The target is a STAS domain-containing protein from Clostridium, and the binder is a 63-residue minibinder.

Target sequence: MSNKFNFKAESSSKTLFINVRGSFTEEDGKAYIAEYINQVKAIDAKSYKLFLDCTELNVTSQDLSAMLQGCFEMYKNDGFINVQAKIINNAVLKMQLNRLAKNVGLANFEVVS
Starting binder sequence: SLERQLAFFLRIYRFLLRLERRYRRHHHNHRNRRAIRRARRLIAFFRGEIIYVLREIRRRRRQ

Every structure and binding effect described here is a computational prediction; none has been measured in a laboratory.

Round 1 makes two mutations, F15L and A39K. On the binder's first helix, F15 lies against target residue K30, its ring covering the lysine's carbon chain. A39, on the second helix, only grazes target I37. The double mutant is predicted to bind more weakly, so the starting design remains the parent sequence. The model no longer places the binder reliably, which leaves no new contacts to read. One likely factor is that leucine offers K30 a smaller surface than phenylalanine does, though A39K may share the blame.

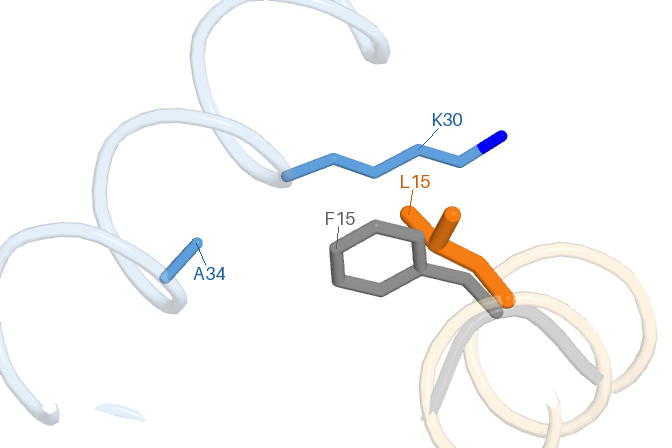
Close-up of F15L beside target residues K30 and A34, with the old side chain in gray, the new one in orange and the target in blue. Here and below, any dashes link polar atoms that lie close in one sampled model; a bond that most other predictions lack is treated as absent in the text.

Round 2 works on the second helix with R31Y, R34W and F45R. In the parent, R31 rests on target K41 and A42, R34 lightly touches K41 and I43, and F45 sits over Q69, G70 and E73. The triple mutant ranks lower in predicted binding, and the parent stays. Its pose is too uncertain to show what the new side chains do. F45R probably costs something, since it trades an aromatic surface for a charged chain, but the three effects cannot be separated.

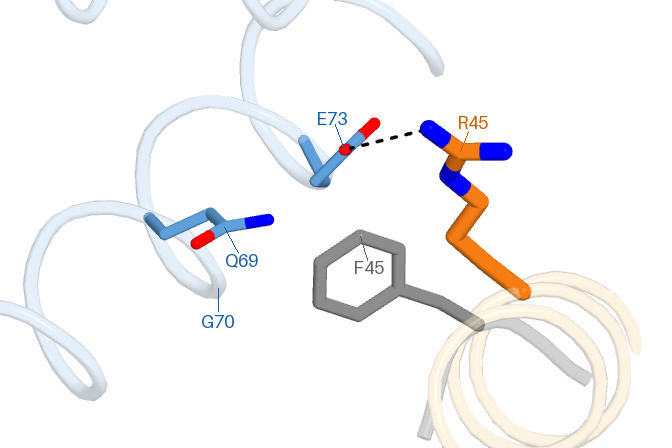
Close-up of F45R beside target residues Q69, G70 and E73.

Round 3 combines F15L, seen before, with R38N and F46L. R38, on the second helix, packs on target V40 and forms a salt bridge with target D78. F46 makes only slight contact with G70. Together the mutations are predicted to impair binding, and the parent is unchanged. No dependable arrangement of the complex emerges. Asparagine has no charge with which to keep the salt bridge to D78, a plausible part of the loss.

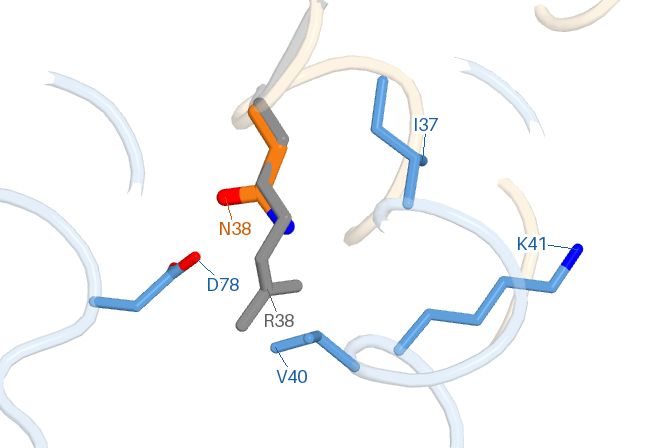
Close-up of R38N beside target residues I37, V40, K41 and D78.

Round 4 moves to the first helix with F8L, R11E and I12T. F8 packs among target E26, D63 and M67; R11 pairs its positive charge with E26; I12 lies on K30. This variant is expected to be a weaker binder than the parent, which is kept. The predicted complex loses its definition. R11E is a natural suspect, because it sets a negative charge where the partner, E26, is also negative, but the other two mutations may contribute.

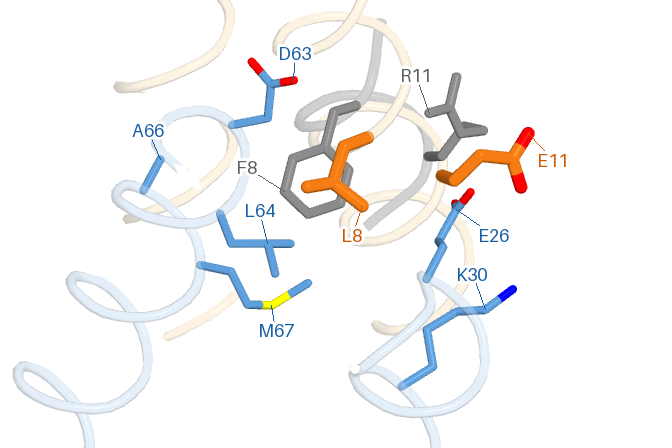
Close-up of F8L and R11E beside target residues E26, K30, D63, L64, A66 and M67.

Round 5 stays on that helix with F9E, I12V and L19F. F9 packs on target A66, I12 on K30 and L19 on A34. The outcome is again weaker predicted binding, and the parent carries on. The new side chains cannot be placed with confidence. F9E likely hurts by putting a charge against the nonpolar A66, while the parts played by I12V and L19F stay unknown.

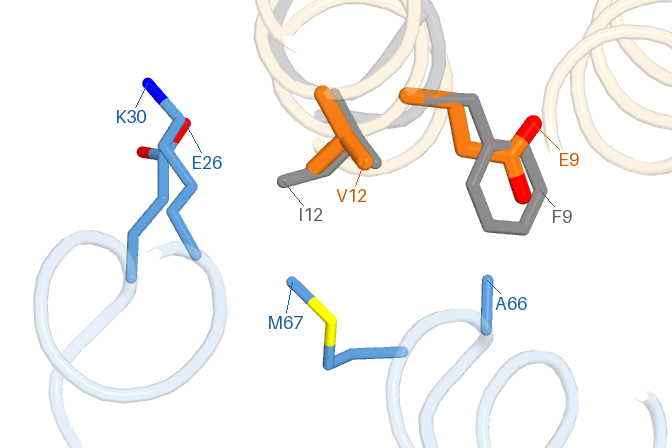
Close-up of I12V and F9E beside target residues E26, K30, A66 and M67.

Round 6 pairs L19N with R38K. L19 packs on target A34, and R38 holds its salt bridge to D78 while resting on V40. The pair scores below the parent in predicted binding and is dropped. Once more the model settles on no clear pose. Lysine keeps the positive charge at position 38, so charge alone does not account for the result; the polar asparagine facing A34 may matter more, although neither mutation is tested by itself.

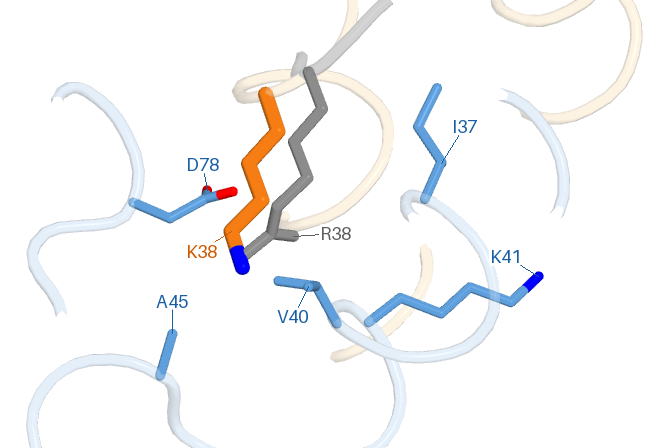
Close-up of R38K beside target residues I37, V40, K41, A45 and D78.

Round 7 brings I12R, L42A and F45H. Before the change, I12 covers target K30, L42 packs on M74, and F45 spans Q69, G70 and E73. The triple mutant is predicted to bind less strongly, so the parent holds its place. Its interface cannot be read reliably. L42A leaves M74 much less nonpolar surface to pack against, which is one reasonable explanation among three mutations.

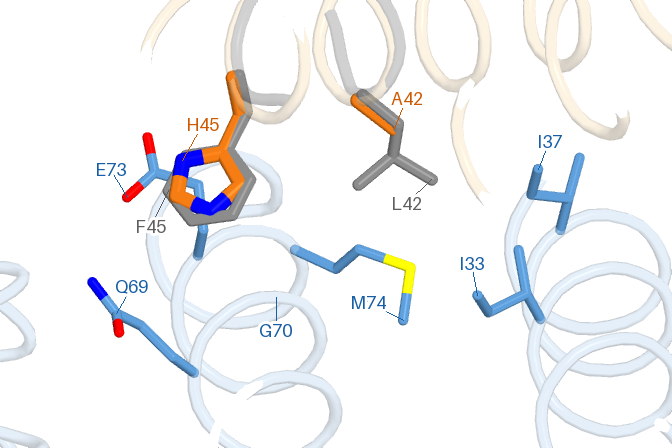
Close-up of F45H and L42A beside target residues I33, I37, Q69, G70, E73 and M74.

Round 8 tries R41E, L42Y and E49A, all on the second helix. R41 lies along target N77, L42 packs on M74, and E49 just reaches Q69. Compared with the parent, the variant ranks lower in predicted binding, and it is not carried forward. The docked arrangement is unclear. Tyrosine is bulkier and more polar than leucine, so it may suit the spot at M74 poorly, but R41E also reverses a charge nearby.

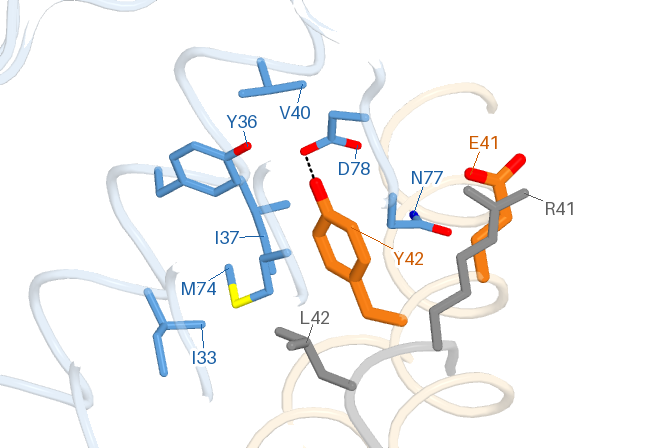
Close-up of L42Y and R41E beside target residues I33, Y36, I37, V40, M74, N77 and D78.

Round 9 takes R4M and F46V, two positions at the margin. R4, near the start of the first helix, has no steady contact with the target, and F46 touches G70 only lightly. Even so, the double mutant is expected to be a weaker binder, and the parent remains. The model offers no trustworthy pose, and such sparse starting contacts do not explain the loss.

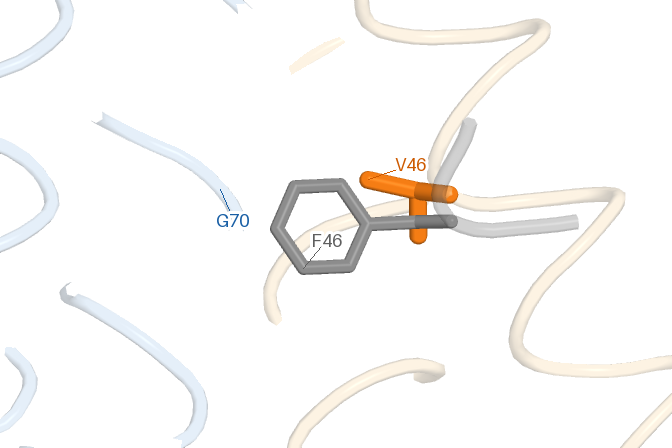
Close-up of F46V beside target residue G70.

Round 10 consists of H28Q and R34K. H28 sits in the loop between the helices without steady target contact. R34, on the second helix, brushes target K41 and I43. This time predicted binding is stronger, and the double mutant becomes the new parent sequence. K34 now packs on K41, and its side chain hydrogen-bonds to the backbone of I43, while Q28 still makes no steady contact. The added hydrogen bond probably helps, though H28Q has not been tested apart from it.

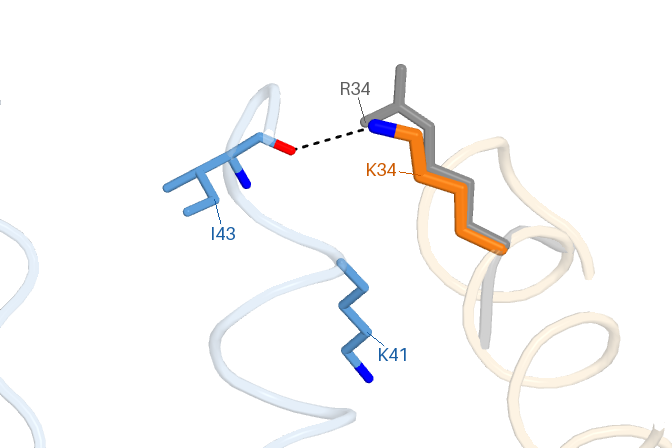
Close-up of R34K beside target residues K41 and I43.

Round 11 applies L16I and L19F to this new parent. On the first helix, L16 makes slight contact with target I33, and L19 packs on A34. The variant is predicted to bind far more weakly, so the round 10 sequence stays. No clear complex is left to examine. Both replacements are still nonpolar, so a mismatch of shape or size is more likely than one of polarity; which mutation does the damage is unknown.

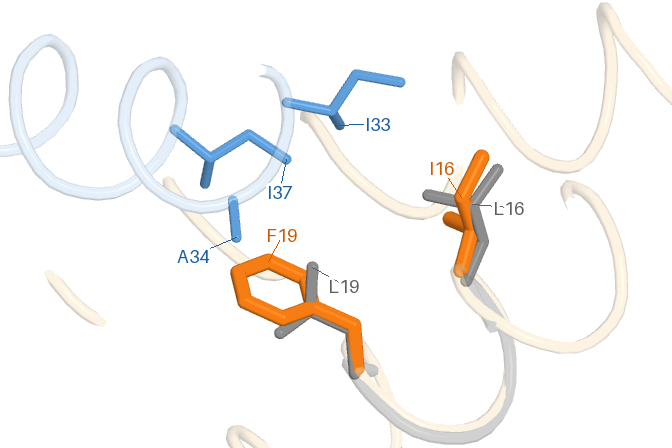
Close-up of L19F and L16I beside target residues I33, A34 and I37.

Round 12 joins R4E to F15L. In the current parent, R4 lightly touches target D63, and F15 still packs on K30. The result falls far below the parent in predicted binding and is set aside. The binder's placement becomes unreliable. R4E would bring a negative charge near the negative D63, a likely penalty, and F15L again reduces the surface offered to K30.

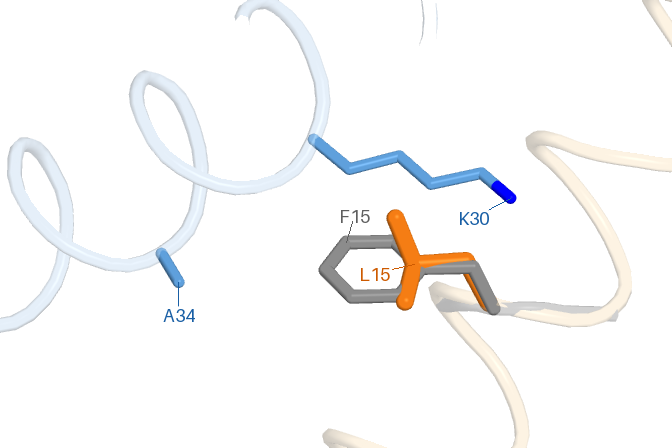
Close-up of F15L beside target residues K30 and A34.

Round 13 tests F8I and Y23P. F8 packs on target E26, L64 and M67. Y23, toward the end of the first helix, packs on I37 and hydrogen-bonds to N38. Together the mutations are predicted to impair binding severely, and the parent is retained. The modelled pose is not dependable. Proline disfavors helical structure and cannot replace tyrosine's ring or hydroxyl, so Y23P is a strong suspect, with F8I a possible accomplice.

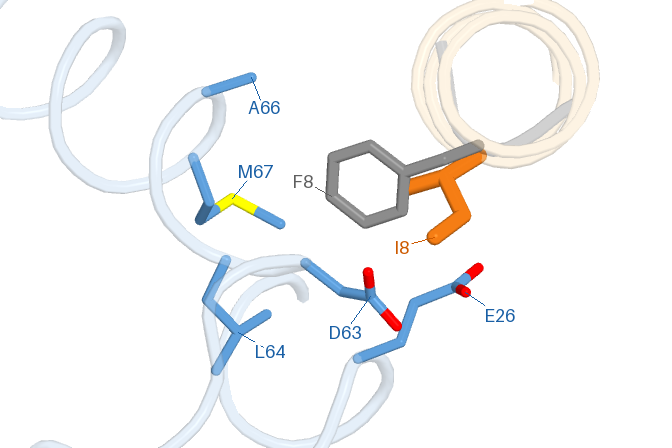
Close-up of F8I beside target residues E26, D63, L64, A66 and M67.

Round 14 swaps like charges with R31K and K34R, the second restoring the original residue at position 34. R31 packs on target K41 and A42; K34 packs on K41 and hydrogen-bonds to the backbone of I43. The swap ranks lower in predicted binding, leaving the parent as it was. Here the pose is readable. K31 only skims K41 and A42, R34 hydrogen-bonds to the backbone of K41 instead of I43, and F8 loses its packing on L64. Reduced contact probably explains the result, since the charges are unchanged.

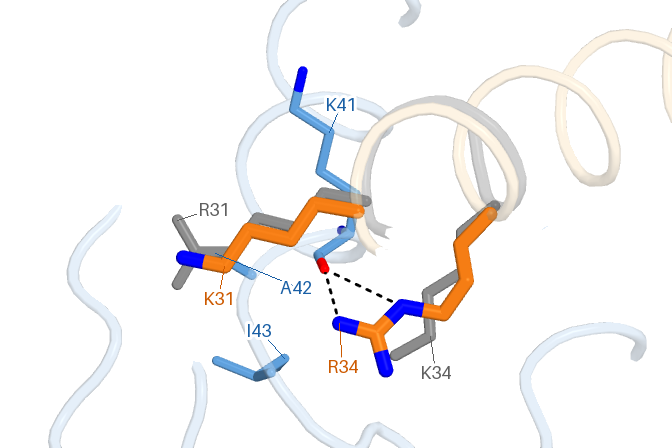
Close-up of K34R and R31K beside target residues K41, A42 and I43.

Round 15 contains F9Y and R31H. F9 packs on target A66, and R31 on K41 and A42. Predicted binding is weaker, and the parent is kept. Yet Y9 still packs on A66, while H31 still packs on K41 and A42 and gains a hydrogen bond to the backbone of K41. Away from the mutations, F8 loses contact with L64. That one loss may matter, but the contacts do not fully account for the drop.

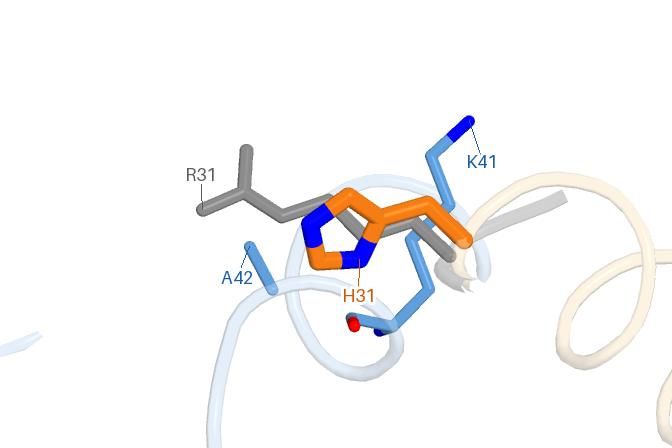
Close-up of R31H beside target residues K41 and A42.

Round 16 introduces F15M, R31N and A39Y. F15 packs on target K30, R31 on K41 and A42, and A39 lightly touches I37. The triple mutant is expected to be a much weaker binder, and the parent does not change. Its interface is not confidently modelled. R31N gives up a long side chain for a short one, which probably reduces cover over K41 and A42, though all three positions changed at once.

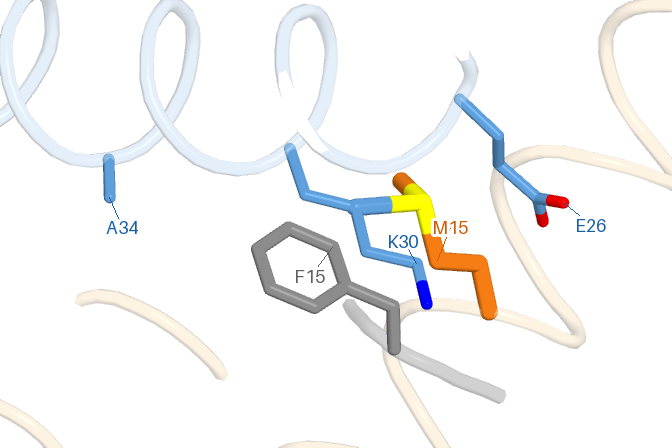
Close-up of F15M beside target residues E26, K30 and A34.

Round 17 makes the mutations Q5H, R38M and I43Q. Q5 and I43 have no steady contact with the target. R38 packs on target I37, V40 and D78 and forms the salt bridge with D78. The variant ranks far higher in predicted binding and becomes the parent sequence. M38 gives up the salt bridge but packs on Y36, I37 and V40; H5 lightly touches Q62, and Q43 still makes no steady contact. Elsewhere, F15 adds contact with I33 and K34 gains a hydrogen bond to the backbone of V40, while F8 loses L64 and Y23 loses its hydrogen bond to N38. Methionine's nonpolar chain probably suits this largely nonpolar patch, but the gain belongs to the three mutations together.

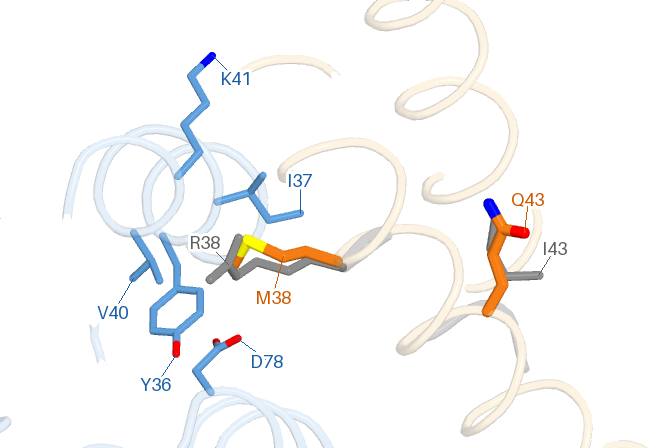
Close-up of R38M and I43Q beside target residues Y36, I37, V40, K41 and D78.

Round 18 starts from that sequence with F8I, R11H and A35V. F8 packs on target E26, A66 and M67, R11 forms its salt bridge with E26, and A35 packs on K41. The triple mutant is predicted to bind far more weakly, and the parent stands. The complex loses a reliable pose. Histidine is shorter than arginine and less firmly charged, so a weakened pairing with E26 is one plausible cause.

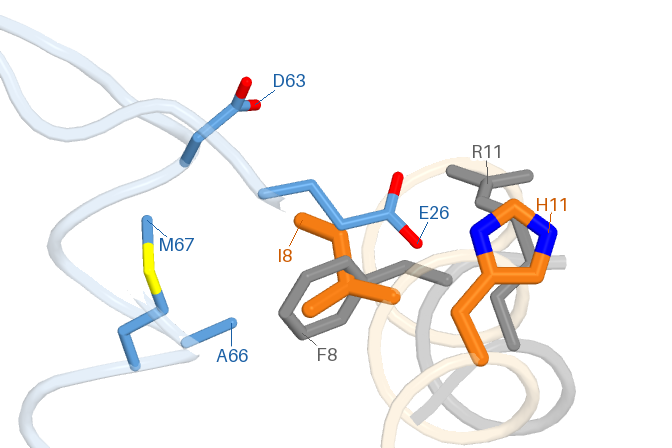
Close-up of F8I and R11H beside target residues E26, D63, A66 and M67.

The best design is therefore the round 17 sequence, which differs from the start by Q5H, H28Q, R34K, R38M and I43Q and is predicted to bind far more strongly.

Best binder sequence: SLERHLAFFLRIYRFLLRLERRYRRHHQNHRNRKAIRMARRLQAFFRGEIIYVLREIRRRRRQ

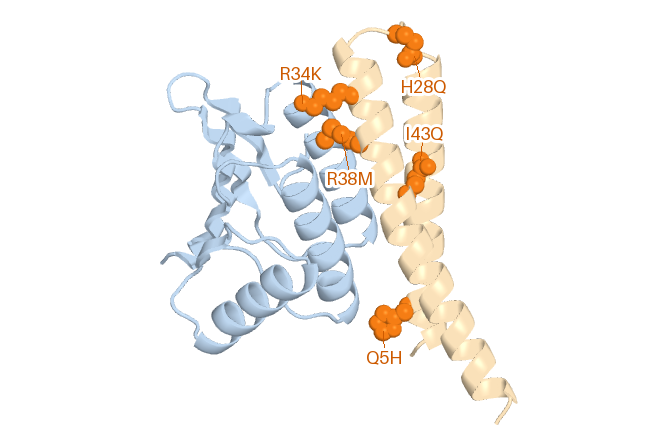
The whole complex, with the target in pale blue, the binder in pale orange and the side chains that differ from the start as orange spheres.

What do the predictions favor against this target? On the binder's first helix, they favor a nonpolar face with one well-placed charge. F8 packs on target E26, A66 and M67, F9 on A66, I12 on K30, F15 on K30 and I33, L19 on A34, and Y23 on I37. Every replacement tried at these positions, including conservative ones such as F8I, I12V and F15M, sits in a variant predicted to be weaker. Each came with other mutations, so this supports keeping the residues without proving that any one is essential. R11 belongs opposite E26, where a positive charge fits; variants with glutamate or histidine there rank lower.

On the second helix, the predictions favor large nonpolar side chains at L42, against M74, and at F45, over Q69, G70 and E73. R31 does best as a long arginine covering K41 and A42, and R41 packs on N77 and hydrogen-bonds to its backbone. At position 34, lysine packs on K41 and hydrogen-bonds to the backbones of V40 and I43; variants with arginine or tryptophan there rank lower. Position 38 favors methionine against Y36, I37 and V40, even at the cost of a salt bridge, though its benefit is not isolated from Q5H and I43Q.

The things to avoid are negative charges facing E26 or D63, polar or charged replacements within the nonpolar face, and proline within the first helix. Light contact is no guarantee of freedom either: variants that change R4, L16, A39 or F46 also rank lower, always in combination with other mutations.